The target is a cupin domain-containing protein from Streptomyces: MRVNTPGEADVFTTATGAMTSLATPSRGTSEVSAWTVHMPAHSRGPLHSVDREQVWLPLSGTLTIEVDGEDRSVAPGQAAILPAGEPRQIRTGEEAAEVVVCMANHCLATVTATGEVRQVPWTE

The starting design is a 92-residue minibinder: SKEALELLEKFEKLAEKNAKEFEAEREKHPEVYEEMKEEFIKLRKKYAAKVKEQYEQSAEDGQEAEEEMRELIIEFKRQFGKILAKHFFNFF

Computed backbone of the complex, before any changes:
Amino acid sequence: MRVNTPGEADVFTTATGAMTSLATPSRGTSEVSAWTVHMPAHSRGPLHSVDREQVWLPLSGTLTIEVDGEDRSVAPGQAAILPAGEPRQIRTGEEAAEVVVCMANHCLATVTATGEVRQVPWTE
Amino acid sequence: SKEALELLEKFEKLAEKNAKEFEAEREKHPEVYEEMKEEFIKLRKKYAAKVKEQYEQSAEDGQEAEEEMRELIIEFKRQFGKILAKHFFNFF
């Protein structure tokens, strides 16, 4: 049994927010990864996909997730199931959001507009 | 020791992989590449020095030095990831 406490090295800041690694392969998981996402108010990410199913669980703030041109709200107490390979865009409105994300170990992300494929550092 | 040498080689392989990944950005994102170049060079020098120091210590305290080398390898990977996240990730 292992308890991970994140330090400065586990925080990854991007243009649209910050991710904090909690449980990933390099920190001891063999099957499942989990991290937190902070998104400021009035934020929007690009349309992208991930080659693993993800569960997005807001702890505070409401997300708007666009899939196939349709928007859906995800609030605290709810969970979004984002299928592998399905493009999505994630946005916040008037409030910042804090979200737990869970996924199977190891993924690749694709930016839909460019086709650029990258490993995702905070999940490794 | 054999374990310490394997860890030194693992660090060098990771550093080479990171350098190749960094250099691949030059053509795609030349302005961003120039902004982060000094960060990457400083990071590599810092961790190479720290890993080498622990490798040299492994002759006297192999188990403790080997554990520190493992932690330094993880830290180097994460710090390189933080540079990438800062400059190239905008999908969340």

The binder's third helix lies against the target's E8 to T13 stretch and nearby S26 and R27. Its aromatic tail reaches target residues including P46, W56 and W122, while its first helix approaches target R118. All structures and outcomes here are computed rather than measured, so real binding may differ. Each design modifies the best so far, called the reference.

## Design 1: R78N

Q: Is R78N predicted to make the binder engage the target more strongly?

A: Yes, far more strongly in the prediction, and it becomes the reference. In helix 3, arginine forms a salt bridge with target D10 and several hydrogen bonds, but sits beside the target's positive R27. Asparagine hydrogen-bonds to target D10 and the A9 backbone and rests against F12. Target R27 now pairs with binder E71 and touches binder I74, so relieving charge repulsion probably helps.

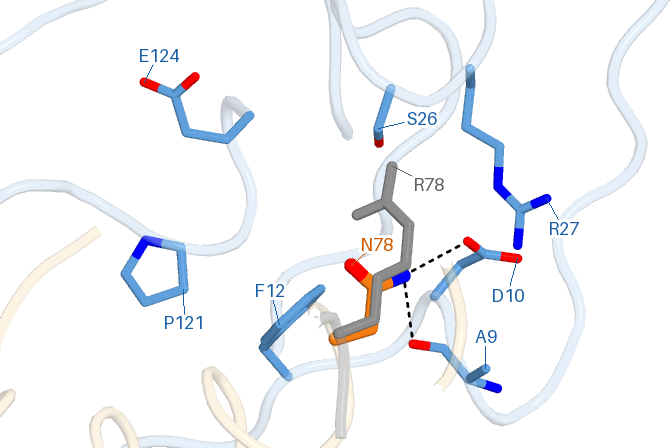
R78N, with the old side chain gray, the new one orange and target residues, including A9, D10, F12 and R27, blue. Dashes in these pictures mark polar contacts in a single prediction; a bond that most other predictions lack is treated as absent in the text.

## Design 2: G81V

Q: Is the G81V variant expected to bind less or more avidly than the reference?

A: Far less avidly, by prediction. Binder G81, in helix 3, only grazes target F12 and P121. With valine, the complex cannot be modelled reliably, perhaps because a branched side chain has no room here.

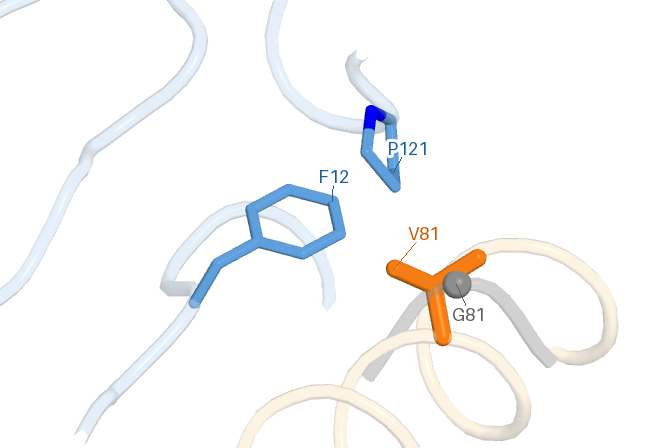
G81V beside target F12 and P121.

## Design 3: N78I+F92P

Q: Before ordering N78I+F92P, should I expect better or worse binding?

A: Worse; predicted binding drops sharply. Isoleucine cannot make asparagine's hydrogen bonds to target A9 and D10. In the tail, proline keeps target W56 and meets M39 but gives up V37 and I90. Either substitution could be responsible.

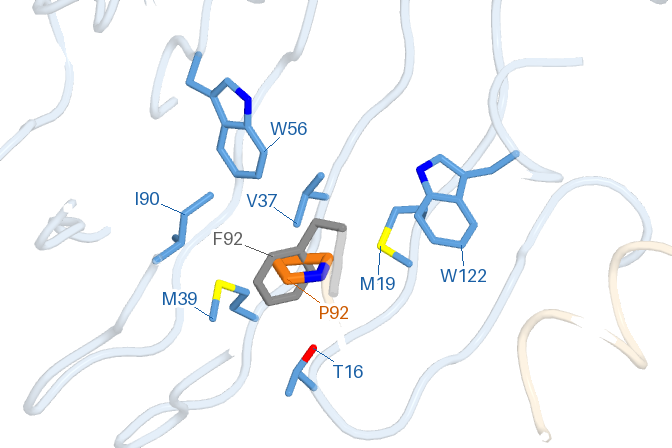
F92P among target V37, M39, W56 and I90.

## Design 4: H29W+N90L

Q: Will H29W+N90L strengthen predicted engagement?

A: No, modelled binding is much weaker. Tryptophan removes a hydrogen bond from the binder's H29 loop to target E116. In the tail, N90 contacts target T16 and P46, whereas leucine lies against target P121 and W122, suggesting a rearrangement. The two effects cannot be separated.

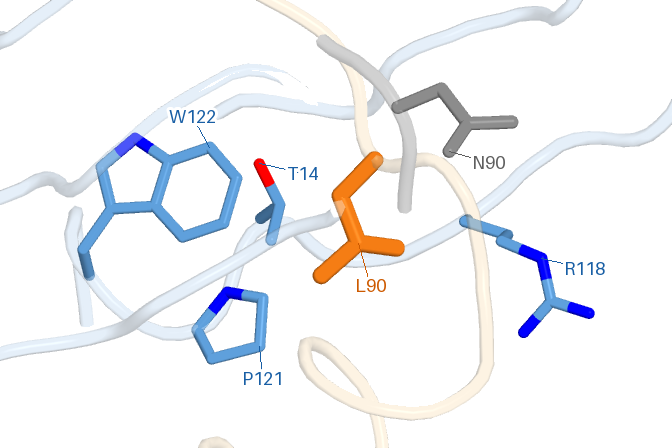
N90L near target P121 and W122, with the old binder laid onto the new pose.

## Design 5: E75Q

Q: Does E75Q bind less or more avidly in the prediction?

A: About equally avidly, as modelled, so the reference stays. Both side chains merely brush target A9 from helix 3, and the charge seems to matter little.

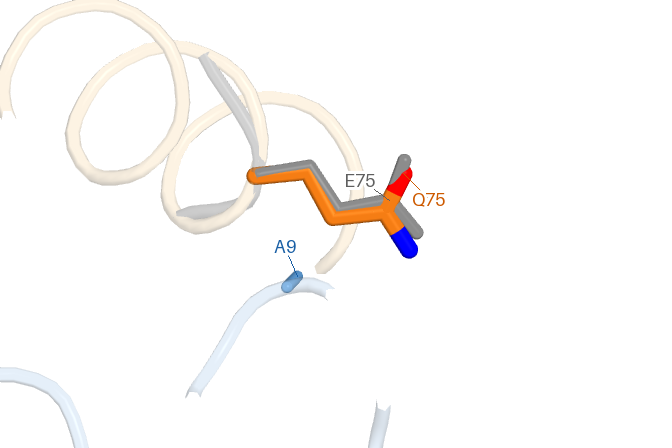
E75Q beside target A9.

## Design 6: K28R+E71I

Q: I'm considering K28R+E71I. Is its predicted binding better or worse?

A: Much worse, the prediction says. Arginine in helix 1 adds contacts with target E116, V117 and R118, but brings its positive charge near that of R118. Isoleucine in helix 3 removes the salt bridge to target R27. Either electrostatic change might outweigh the added contacts.

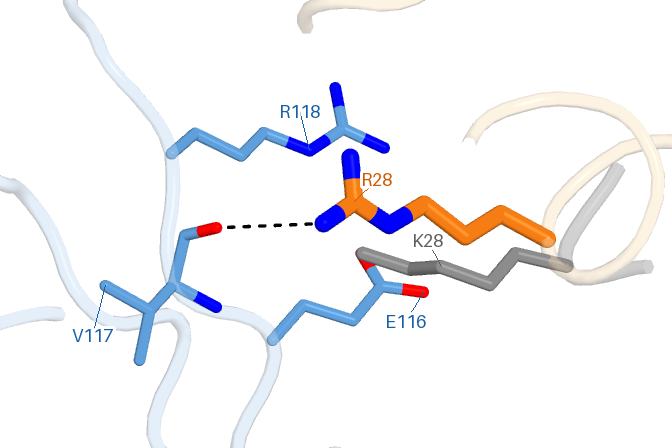
K28R near target E116, V117 and R118, with the old binder laid onto the new pose.

## Design 7: K82Q+F88L

Q: Should we expect K82Q+F88L to engage the target more strongly?

A: Yes, predicted binding is stronger, and both helix 3 substitutions join R78N in the reference. Glutamine keeps lysine's hydrogen bonds to the target backbone at E8 and V11 and adds one at A9. Leucine, like phenylalanine, leans on target R118. Binder K86 also gains a backbone hydrogen bond with target T13. The helix may sit better, though neither substitution can be credited alone.

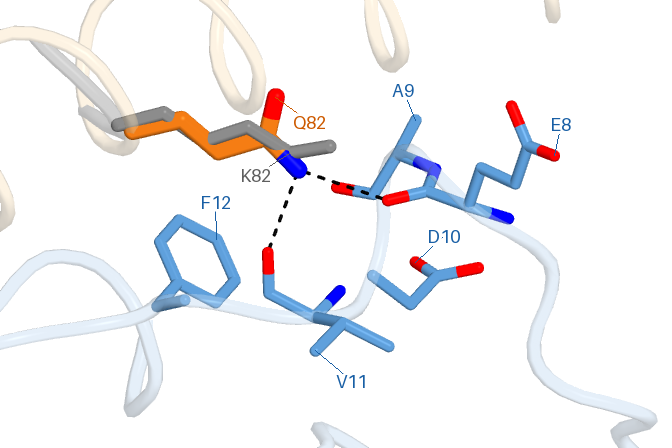
K82Q along target E8 to F12.

## Design 8: N90M

Q: Is N90M modelled as a less or more avid binder?

A: Neither; predicted avidity is similar, and the reference stands. Methionine preserves the backbone hydrogen bond to target T16 and the contact with P46. It also touches target A15, while binder F89 and F91 give up some contact.

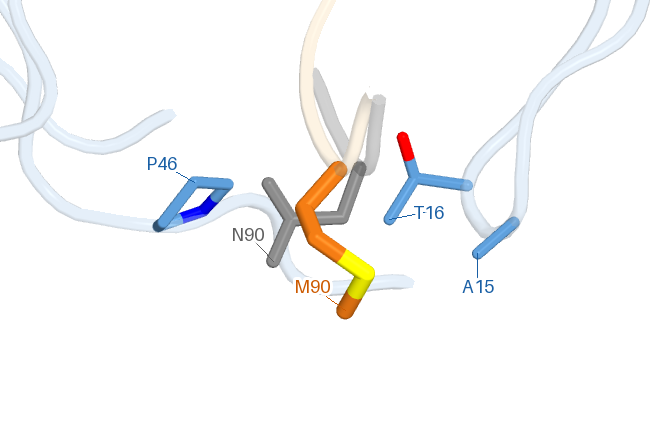
N90M with target A15, T16 and P46.

## Design 9: F92H

Q: If I order F92H, is binding expected to improve or drop?

A: Neither, it is predicted to be about the same, so F92 stays. Histidine occupies the same target pocket of M19, V37, M39, W56 and I90, and hydrogen-bonds to T16. A flat ring appears to suit this pocket, and the new bond may offset histidine's greater polarity.

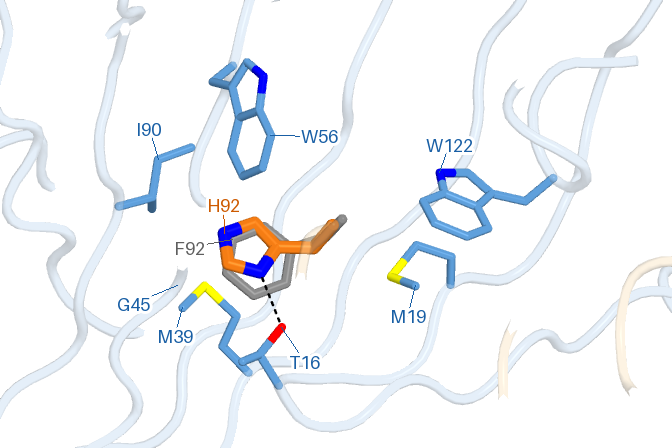
F92H among target T16, M19, M39, W56 and I90.

## Design 10: A85F+F91Y

Q: Will A85F+F91Y give stronger modelled engagement?

A: No, predicted engagement is far weaker. Binder A85 only skims the target from helix 3, whereas phenylalanine presses on target P121 and W122. Binder F91 nestles among target P46, H48, A109, V111 and W122, but tyrosine finds no lasting contact. Bulk at 85, the added hydroxyl at 91, or both may displace the tail.

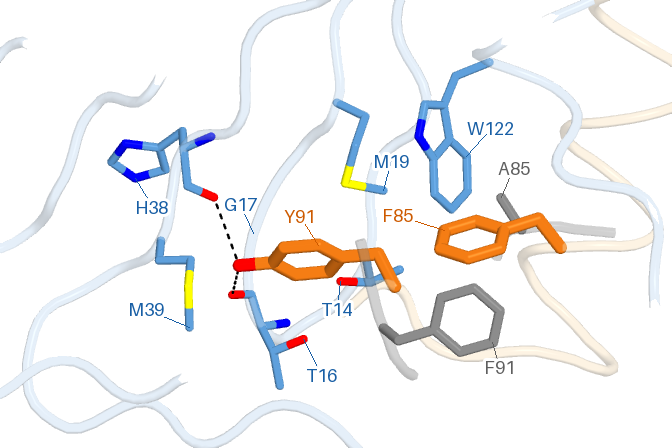
A85F+F91Y with target residues including T14, T16, M19, M39 and W122.

## Design 11: F22L

Q: Is F22L expected to bind less or more avidly than the reference?

A: More avidly, by prediction, and it is carried forward. Neither side chain at this helix 1 position keeps contact with the target, so direct contacts do not explain the gain. Binder F89 and F91 newly reach target V120, possibly through a shift in the binder's own packing.

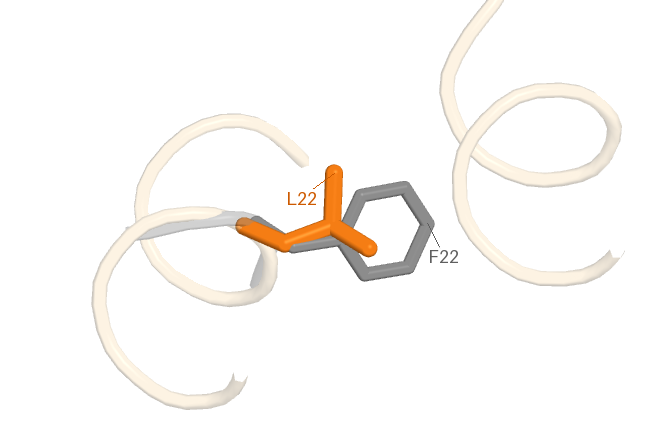
F22L, with no target residue close enough to draw.

## Design 12: E71K+F89I

Q: I'm weighing E71K+F89I. Is it predicted to bind better or worse?

A: Worse; computed binding falls steeply. Lysine reverses the charge at 71, and the salt bridge to target R27 disappears. In the tail, isoleucine retains target T14, P121 and W122 but lacks phenylalanine's reach to R118 and V120. Both losses could contribute.

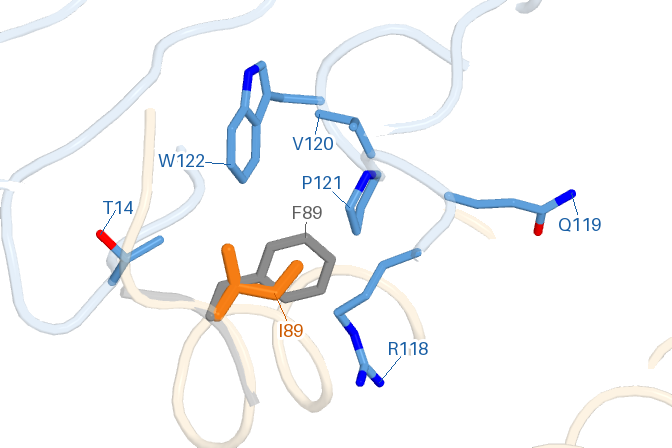
F89I beside target T14 and R118 to W122.

## Design 13: N90D

Q: Does N90D strengthen engagement in the model?

A: No, predicted strength is about the same, and the reference is unchanged. Aspartate keeps the contacts with target T16 and P46. The hydrogen bond to T16 uses the binder's backbone, which may explain why both aspartate and methionine are tolerated.

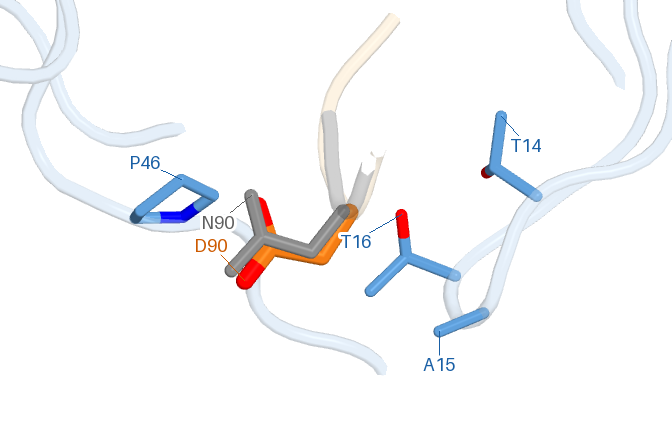
N90D with target T14, A15, T16 and P46.

## Design 14: A85Q

Q: Should A85Q be expected to bind less or more avidly?

A: Far less avidly in the model. Glutamine packs against target T14 and W122, which alanine hardly reaches. However, binder K86 loses its backbone bond with target T13, and binder F89 loses target T14 and V120. A larger residue probably wedges the surfaces apart, consistent with the same backbone bond vanishing in A85F+F91Y.

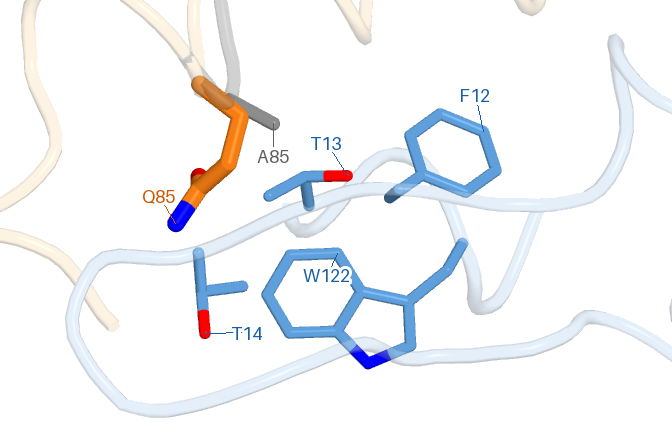
A85Q against target F12, T13, T14 and W122.

## Design 15: E71Q

Q: Would ordering E71Q buy better or worse predicted binding?

A: Worse; predicted binding drops. Glutamine still hydrogen-bonds to target R27 but cannot form glutamate's salt bridge, and binder I74 loses touch with target S26. Since the two side chains are similar in shape, the negative charge is probably what matters.

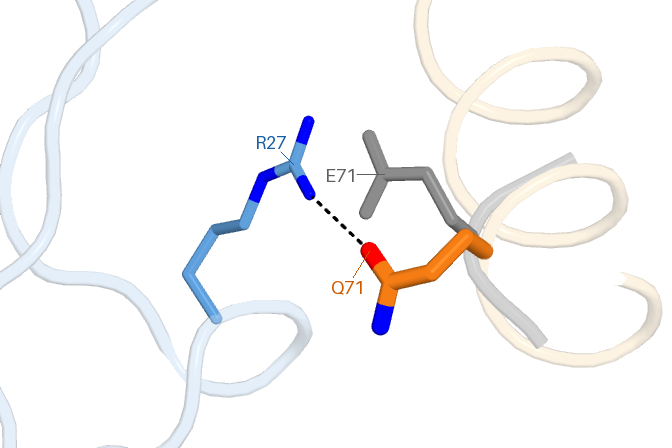
E71Q facing target R27.

## Design 16: L88V

Q: Is L88V predicted to engage the target more strongly?

A: No, about as strongly in the model, so L88 stays. Valine still rests on target R118, although binder F89 loses contact with target V120. A smaller hydrophobic side chain seems sufficient here.

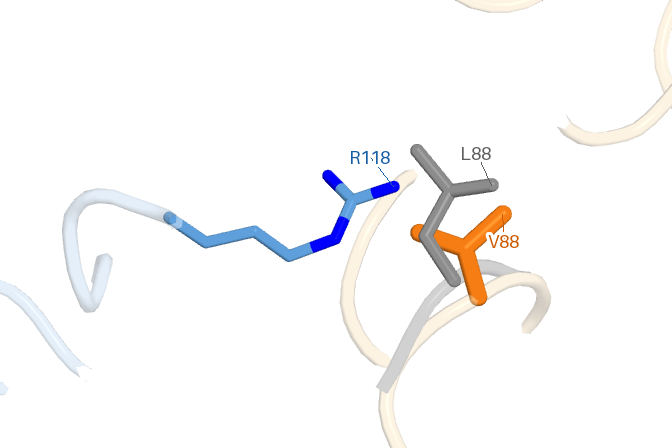
L88V beside target R118.

## What the predictions favor

The best design carries F22L+R78N+K82Q+F88L and is predicted to bind far better than the start: SKEALELLEKFEKLAEKNAKELEAEREKHPEVYEEMKEEFIKLRKKYAAKVKEQYEQSAEDGQEAEEEMRELIIEFKNQFGQILAKHLFNFF

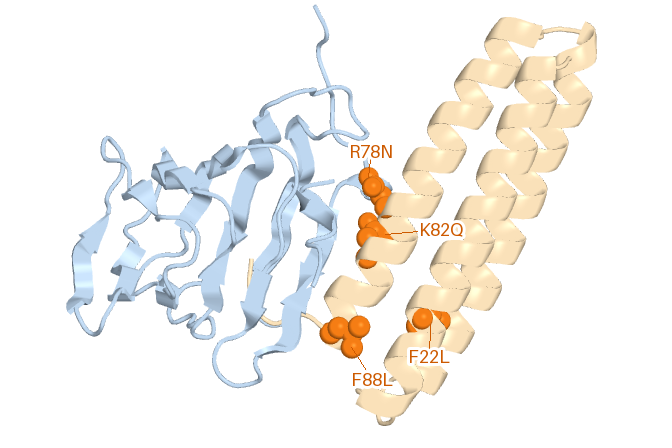
The final complex, with the target pale blue, the binder pale orange and side chains that differ from the start as orange spheres.

Along binder helix 3, the predictions favor neutral amides that hydrogen-bond to the target's E8 to V11 stretch: N78, and Q82, which was tested only together with L88. Near target R27, they favor a negative charge at binder 71 and disfavor arginine at 78. Binder positions 81 and 85 do best small, as glycine and alanine, apparently letting the helix lie close.

In the binder's tail, the favored design spreads aromatic rings at 89, 91 and 92 across the largely hydrophobic surface around target W122, P46 and W56. Histidine also serves at 92, while the evidence for 89 and 91 comes only from paired substitutions. Away from the interface, leucine is preferred to phenylalanine at binder 22.

The binder has room for glutamine at 75, valine at 88, and methionine or aspartate at 90. The predictions argue against removing the salt bridge to target R27 and against adding bulk where the helix already meets the target, even when that bulk makes new contacts.